Q: The target is a sensory transduction regulator from Beutenbergiaceae, possibly just one domain: MRAVDRKRVQTALDALGYRYFVDSAGEVGGLWDNRLFSFYLIGSGAQMLQVRGRWPRRVALERLGAMLEFTDAWNRERIFPKCYVRVLDDGMVHVTTEVSVPIQHGLNDVQLEHHVQLGLMSGMMVFDHLDEMFPDPVALQPDGA

The starting binder is an antibody Fv, numbered sequentially along each chain: VH: QVQLVQSGAEVKKPGSSVKVSCKASGYTFTSYNIHWVRQAPGQGLEWMGWISPSTGIKQYNEKFKGRVTITADKSTSTAYMELSSLRSEDTAVYYCARGKNNLDYWGQGTTVTVSS VL: DIQMTQSPSSLSASVGDRVTITCKASQNINNKLAWYQQKPGKAPKSLISSASTLQSGVPSRFSGSGSGTDFTLTISSLQPEDFATYFCQQWHNYPDTFGQGTKVEIK

Backbone model:
């Protein structure tokens, strides 16, 4: 079992043949099926690896009840991913997915690659269901810098 | 021997869609990603995206966001690329290619001509 | 996006010549660079991966070097079958990008 750091996350993505980017803060992320996923090392001394996905669409506040009902049912009925709603400063309803794994004692390469794949696959299942449930066109307004 | 065989040439009108197939043989289809790359006449190569046939995980070049769909059928060892809302600028040869990092085997190419 | 700039865009050479083609990345891509050969009307063929690793079946007259931002493809003694267009490709950062190509022609 070896320590997990940002370089090892990048090496795992390379071994899988997955393309990614590193942002100005050094965070590793990418677009899979046009959906943003990020790979965070969380906690003092990198205690957790989190694969976090963001649904590229956002919906008006009157849909908050339906979105809360969806995420509650998903979290109750499924092991992965954790999914939840956020109402952000734009006044819109956003959906986020997370798969988190303890890495305090390290991971081998197979375990790390598996968790990367699990976070992506499970998050995309949520987003596929959301796109089915809410078939409205996605607004093409870019997020502000 | 590794081989990628693509569907035949297409002539399309602006606004329509095209779907190109890529049948793989000579290796375990699910062990490699399938990439799609295009080349306009007299131009360089442009990466469009890829799919993992084993997991369904895929990525697209954001330039094509909303217009490109890449799929794979494990039962027939065939990958597909569909490009919608065609424009004259989409006139190109479309290649499928196998690989993880570098693209080690390429299909023969499919010429798509978009003209009014 | 990472831009890949090849030099020269074209060159004329004779059989037996040493040919050097360069590829410059707009930012550090470590060694995540490949070289391809393309003949007219044909699909590209993989020559070099990871900047310097010769692909199976590729003649030893081809070699690649470099890391970071500056990369070189060398043909030590040009042969008649080497007249083609050569492309570099990076996969360090999404999306993959290719150089514009270098056409190697008969003098």
């Amino acid at each position: 079992m070896r320590a997990v750091d940002r370089k090892r996350v990048q090496t795992a993505l390379d071994a899988l043949g997955y393309r990614y980017f590193v942002d100005s803060a050094g965070e590793v992320g990418g677009l899979w099926d046009n959906r943003l996923f990020s790979f965070y090392l969380i906690g003092s001394g990198a205690q957790m690896l989190q694969v976090r996905g963001r649904w590229p669409r956002r919906v008006a506040l009157e849909r908050l009840g339906a979105m809360l009902e969806f995420t509650d049912a998903w979290n109750r009925e499924r092991i992965f991913p954790k999914c939840y709603v956020r109402v952000l400063d734009d006044g819109m309803v956003h959906v986020t997915t997370e798969v988190s794994v303890p890495i305090q004692h390290g991971l081998n390469d197979v375990q790390l690659e598996h968790h990367v794949q699990l976070g992506l696959m499970s998050g995309m299942m949520v987003f596929d269901h959301l796109d089915e449930m809410f078939p409205d066109p996605v607004a093409l307004q870019p997020d502000g810098a | 021997q590794v081989q990628l065989v693509q569907s035949g040439a297409e002539v399309k009108k602006p606004g329509s869609s095209v779907k190109v197939s890529c049948k793989a043989s000579g290796y375990t289809f699910t062990s490699y990603n399938i990439h799609w790359v295009r080349q306009a006449p007299g131009q360089g190569l442009e990466w469009m995206g890829w799919i993992s046939p084993s997991t369904g995980i895929k990525q697209y070049n954001e330039k094509f966001k909303g217009r490109v769909t890449i799929t794979a059928d494990k039962s027939t060892s065939t990958a597909y690329m569909e490009l919608s809302s065609l424009r004259s600028e989409d006139t190109a040869v479309y290649y499928c290619a196998r690989g993880k990092n570098n693209l080690d085997y390429w299909g023969q190419g499919t010429t798509v001509t978009v003209s009014s | 996006d990472i831009q890949m700039t090849q030099s020269p865009s074209s060159l004329s050479a004779s059989v037996g010549d040493r040919v050097t083609i360069t590829c410059k990345a707009s930012q550090n891509i470590n060694n995540k660079l490949a070289w391809y050969q393309q003949k007219p009307g044909k699909a590209p063929k993989s020559l070099i991966s990871s900047a310097s690793t010769l692909q199976s079946g590729v003649p030893s007259r081809f070699s690649g070097s470099g890391s970071g931002t500056d990369f070189t493809l060398t043909i030590s003694s040009l042969q008649p079958e080497d007249f083609a267009t050569y492309f570099c490709q990076q996969w360090h950062n999404y999306p993959d990008t290719f150089g514009q190509g270098t056409k190697v022609e008969i003098k």

Where do they meet?

A: The site covers target D14 to F21, L31 to N34, and a helix bearing M121. Binder residues always carry VH or VL here; the rest are the target's. Every structure and binding outcome comes from computation, not measurement.

Q: Does VH N101R + VL N93F weaken the starting design's interaction?

A: Yes, the predicted interaction is far weaker. VH 101, in CDR-H3, keeps its backbone hydrogen bond to R19. In CDR-L3, VL N93 only grazes the target, whereas phenylalanine packs against F21 and V22. These contacts don't explain the drop.

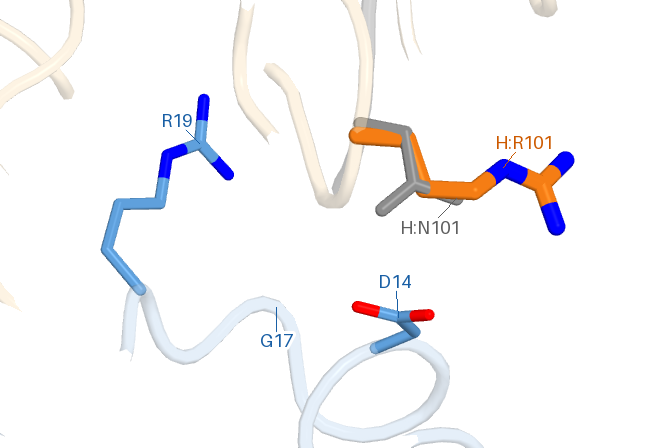
VH N101R near target D14, G17 and R19, with the old side chain gray, the new one orange and target residues blue. Dashes in these pictures mark polar contacts in a single prediction; the text follows the consensus of the predictions, so the two can differ.

Q: If the starting design acquires VH T55S + VH Q59K, which way does binding move?

A: Sharply downward, most likely, with no reliable pose. Both sit in CDR-H2. VH T55 rests on M121, while VH Q59 packs against R19 and W32 and hydrogen-bonds to the backbone of R19 and L31. Lysine may be unable to reproduce those amide bonds, and brings positive charge near R19.

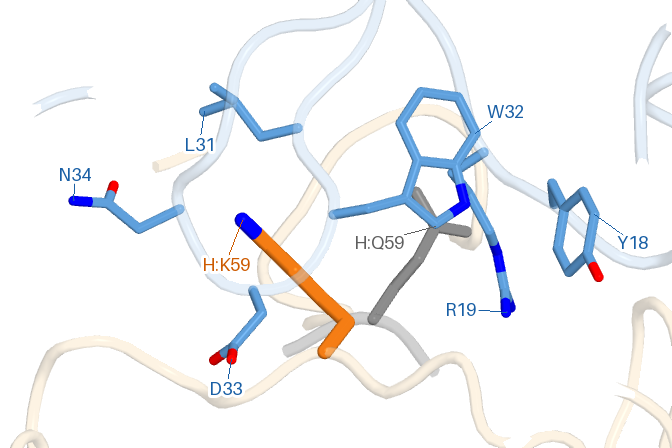
VH Q59K near target R19, L31 and W32.

Q: What would you expect from VH T55S + VH N101R?

A: Probably weaker binding than at the start. Serine still meets M121 and arginine keeps the backbone bond to R19, so no lost contact accounts for it.

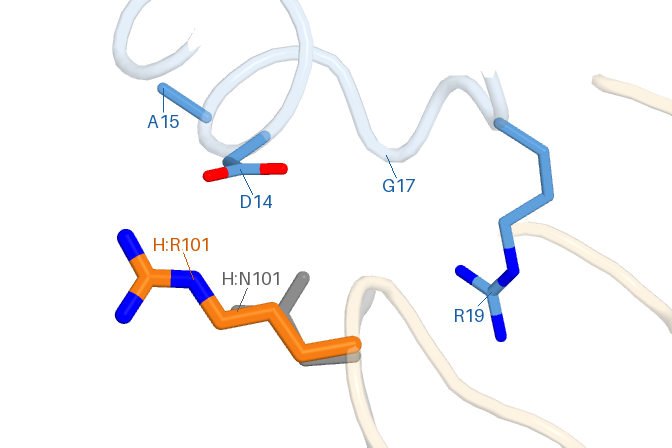
VH N101R beside target D14, A15, G17 and R19.

Q: True or false: VH L103F + VL Y94F would boost affinity.

A: True, predicted affinity rises, making this the best design so far. VH 103, in CDR-H3, goes from no stable contact to brushing R19. VL 94, in CDR-L3, keeps its backbone bond with Y20, and its packing shifts from R19 and L31 to R19 and Y20. The tyrosine hydroxyl seems dispensable, though either edit could supply the gain.

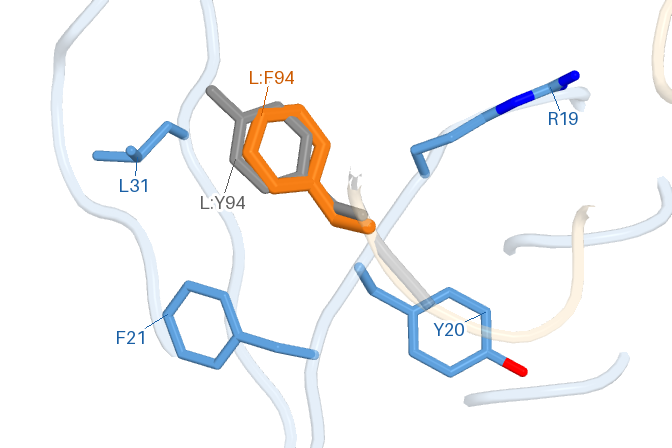
VL Y94F among target R19, Y20, F21 and L31.

Q: Is binding lost when that design takes VH F103N + VL W91Y?

A: Yes, modelled binding declines. VH 103 leaves R19, and CDR-L3's VL 91, which grazes D14 and R19 as tryptophan, now grazes only R19. VL K32 also loses its hydrogen bond to Y20. The larger rings may help support neighbouring contacts.

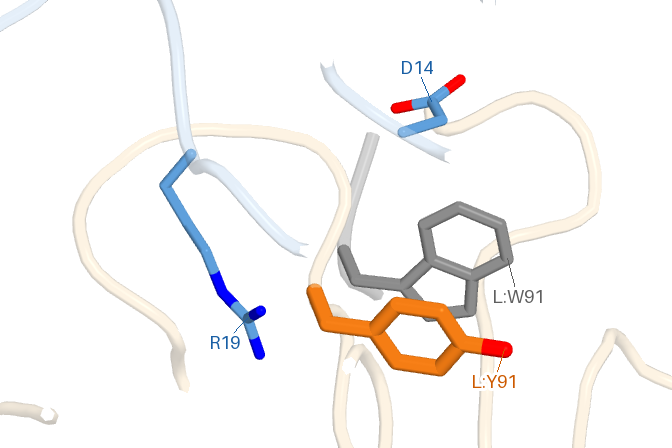
VL W91Y near target D14 and R19.

Q: Does VH Q59K + VH N101L weaken the interaction?

A: Yes, the prediction is far poorer, and the binder cannot be placed with confidence. In the best design so far, VH N101 also hydrogen-bonds to the D14 backbone, which a leucine side chain cannot do. This mutant also gives up the VH Q59 amide.

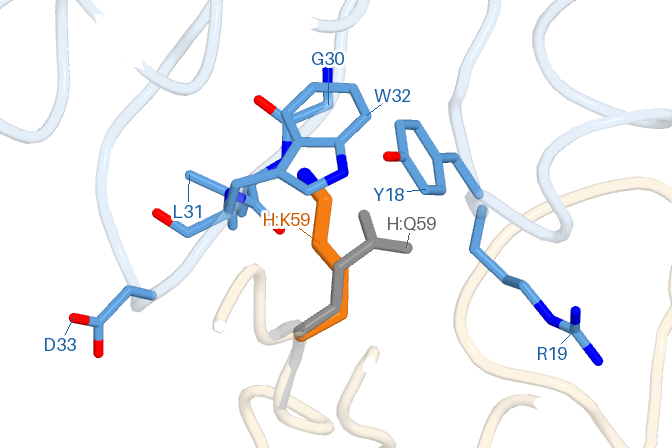
VH Q59K laid onto the earlier pose, near target R19, L31 and W32.

Q: Suppose the best design so far gains VH N101R + VL D96A. Where does binding go?

A: Far down, most likely, with the pose uncertain. VL D96, in CDR-L3, packs against R19 and forms a salt bridge with it. Alanine removes that countercharge while VH R101 adds a positive charge nearby, plausibly a poor setting for the target's arginine.

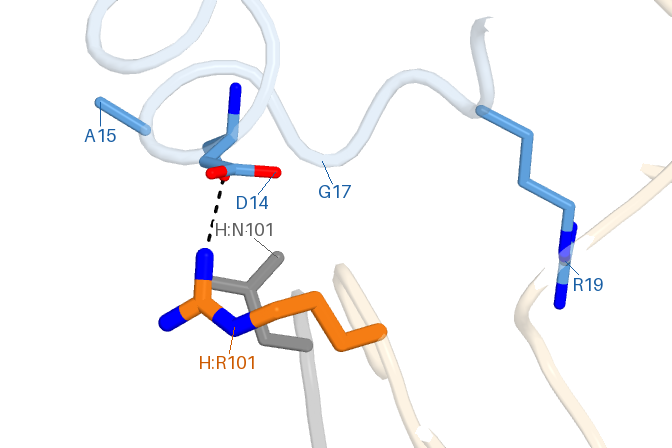
VH N101R near target D14, G17 and R19.

Q: What should VH W50L + VL N93T do to binding, if anything?

A: Probably strengthen it, so this becomes the best design so far. In CDR-H2, VH 50 trades tryptophan packing on Y18 for leucine packing on R19. VL T93 settles against F21, which asparagine only skims. VH Q59 picks up Y18 and VH N33 gains a bond to the G17 backbone, although VH K58 stops packing on D33 and VH N101 loses its D14 bond. The smaller leucine may let the target's loop seat better, but neither edit is tested alone.

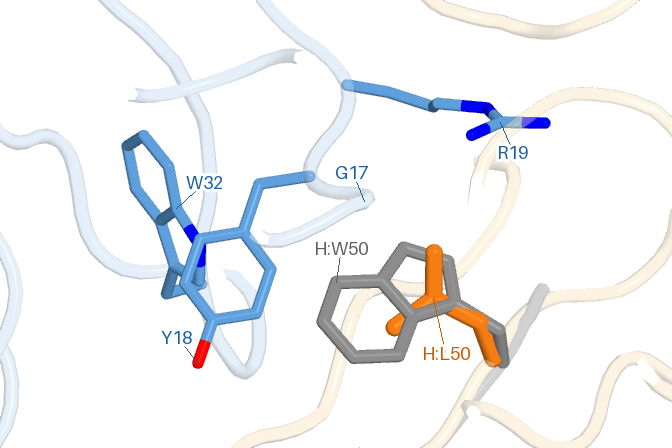
VH W50L beside target G17, Y18, R19 and W32.

Q: True or false: adding VH H35W + VH Q59V would raise affinity.

A: False; predicted affinity falls steeply and no dependable pose emerges. VH H35, in CDR-H1, lies just within reach of R19, so tryptophan may crowd it. Valine cannot make the side-chain hydrogen bonds of VH Q59.

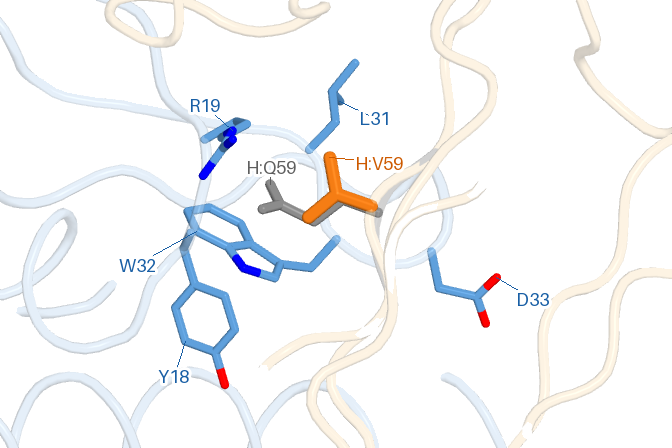
VH Q59V overlaid on the earlier pose, by target Y18, R19, L31 and W32.

Q: Is binding lost with VH K100E + VH N101E?

A: Yes, computed binding drops heavily, leaving the placement unresolved. VH K100, in CDR-H3, bonds to the A15 backbone and packs on G17, and both positions bond to R19 through their own backbones. Glutamate cannot donate a hydrogen bond as lysine does, and two new acids may repel D14.

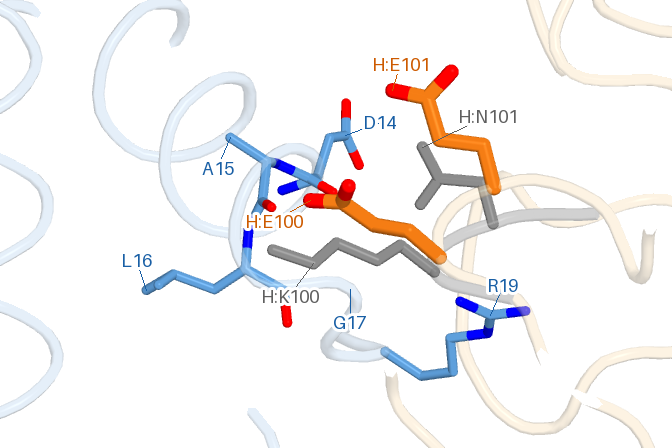
VH K100E + VH N101E laid onto the earlier pose, near target D14, A15, G17 and R19.

Q: Does VH K100Q + VL K32S weaken the interaction?

A: Yes, greatly, according to a prediction that finds no convincing pose. VL K32, in CDR-L1, forms a salt bridge with D14 and a hydrogen bond to Y20. Serine is short and neutral, and glutamine removes the charge near the A15 backbone. Either loss could matter.

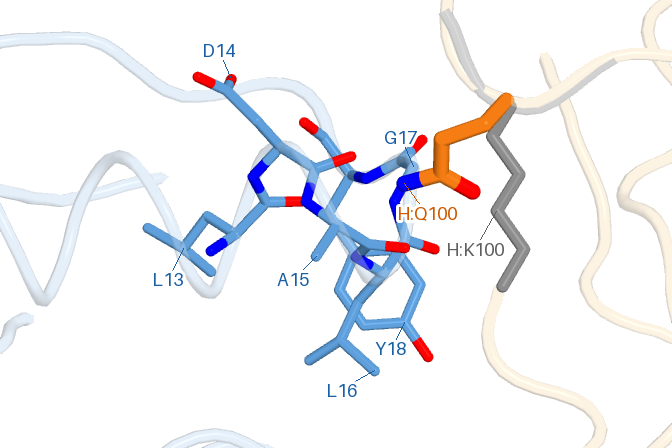
VH K100Q overlaid on the earlier pose, beside target D14, A15 and G17.

Q: With VH N33G + VH N101Q, which direction would binding take?

A: Steeply downward, most likely, and the binding mode is unclear. VH N33, in CDR-H1, hydrogen-bonds to the backbone of L16 and G17, and glycine has no side chain to do so. Glutamine lengthens the amide at VH 101, with an effect that can't be separated.

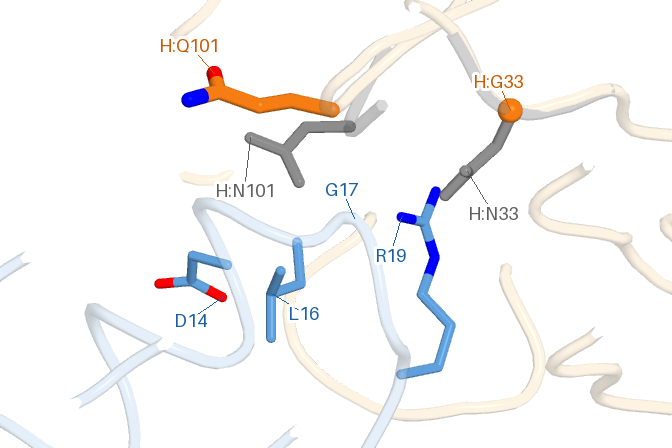
VH N33G + VH N101Q laid onto the earlier pose, near target D14, L16, G17 and R19.

Q: What do you expect of VH Q59K + VH N101K?

A: Probably much weaker binding, without a trustworthy pose. Both original residues hydrogen-bond with R19, and two lysines might repel it. Charge can't be the whole story, since mutants with neutral replacements at these positions also suffer.

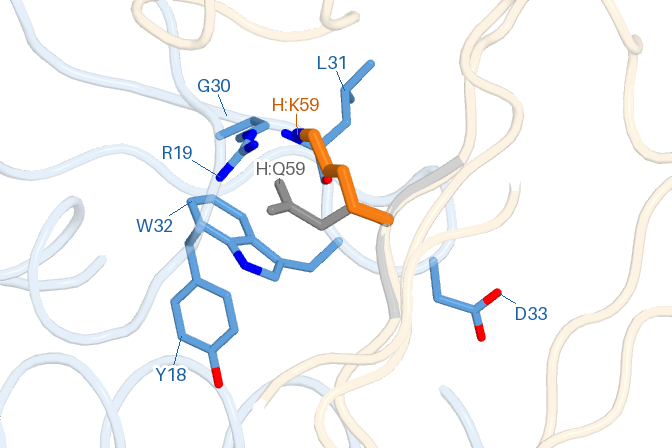
VH Q59K overlaid on the earlier pose, among target Y18, R19, L31 and W32.

Q: True or false: VH I57M + VH F103Y would improve affinity.

A: False; expected affinity goes down. VH I57, in CDR-H2, packs against Y18, W32 and M121. Methionine keeps these and reaches L120 and M124 too, while tyrosine brushes R19 as phenylalanine does. VH N33 loses its L16 bond, which may outweigh the wider packing.

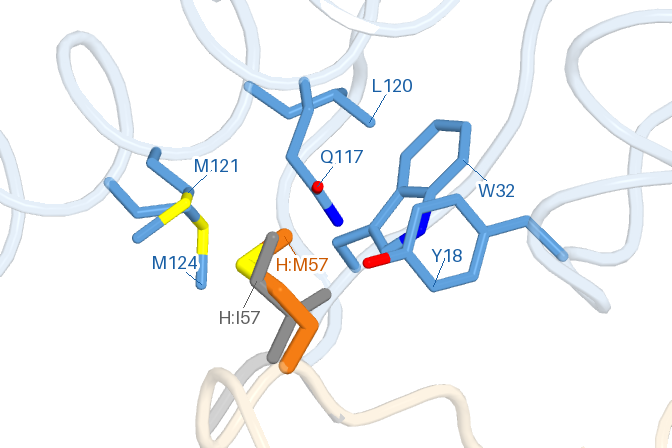
VH I57M against target Y18, W32, L120, M121 and M124.

Q: Is binding lost with VH I57W + VH Q59Y?

A: Yes, predicted binding falls far, and no pose is well supported. Two bulky rings may overfill the space beside Y18 and W32, and tyrosine gives up the amide that bonds to the R19 and L31 backbone.

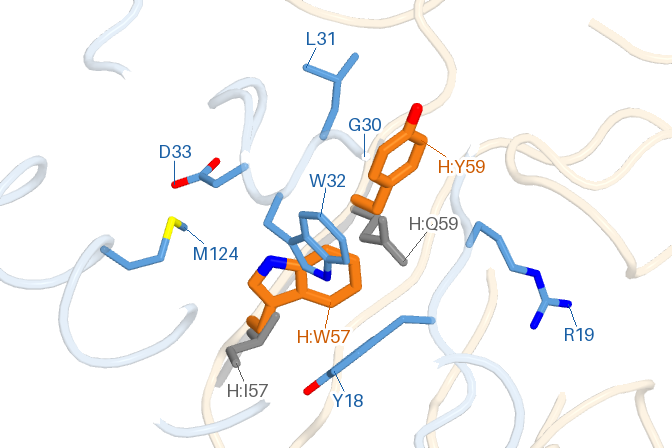
VH I57W + VH Q59Y laid onto the earlier pose, near target Y18, R19, L31 and W32.

Q: Which design is best overall?

A: The one carrying VH W50L + VH L103F + VL N93T + VL Y94F, predicted to bind far better than the start, with a confidently modelled interface: VH: QVQLVQSGAEVKKPGSSVKVSCKASGYTFTSYNIHWVRQAPGQGLEWMGLISPSTGIKQYNEKFKGRVTITADKSTSTAYMELSSLRSEDTAVYYCARGKNNFDYWGQGTTVTVSS VL: DIQMTQSPSSLSASVGDRVTITCKASQNINNKLAWYQQKPGKAPKSLISSASTLQSGVPSRFSGSGSGTDFTLTISSLQPEDFATYFCQQWHTFPDTFGQGTKVEIK

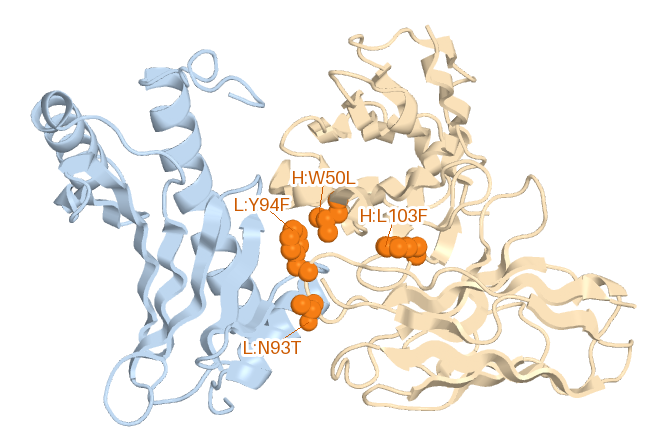
The whole final complex, with the target pale blue, the binder pale orange and side chains that differ from the start as orange spheres.

Q: What does this target want from a binder?

A: The predictions favor surrounding R19 with an acid at VL 96, leucine at VH 50 and phenylalanine at VL 94, with another phenylalanine nearby at VH 103. They favor hydrogen bonds to the target's backbone from VH N33, VH Q59 and VH K100, asparagine at VH 101, and lysine at VL 32 for D14. Modest side chains suit the hydrophobic patches: VH I57 on Y18, W32 and M121, VH T55 on M121, and VL T93 on F21.

They disfavor replacing VH Q59 or VH N101, removing the salt bridges, adding positive charge near R19, and crowding CDR-H2 with rings. Since all edits come in pairs, these preferences are inferences, and extra contact alone does not promise better predicted binding.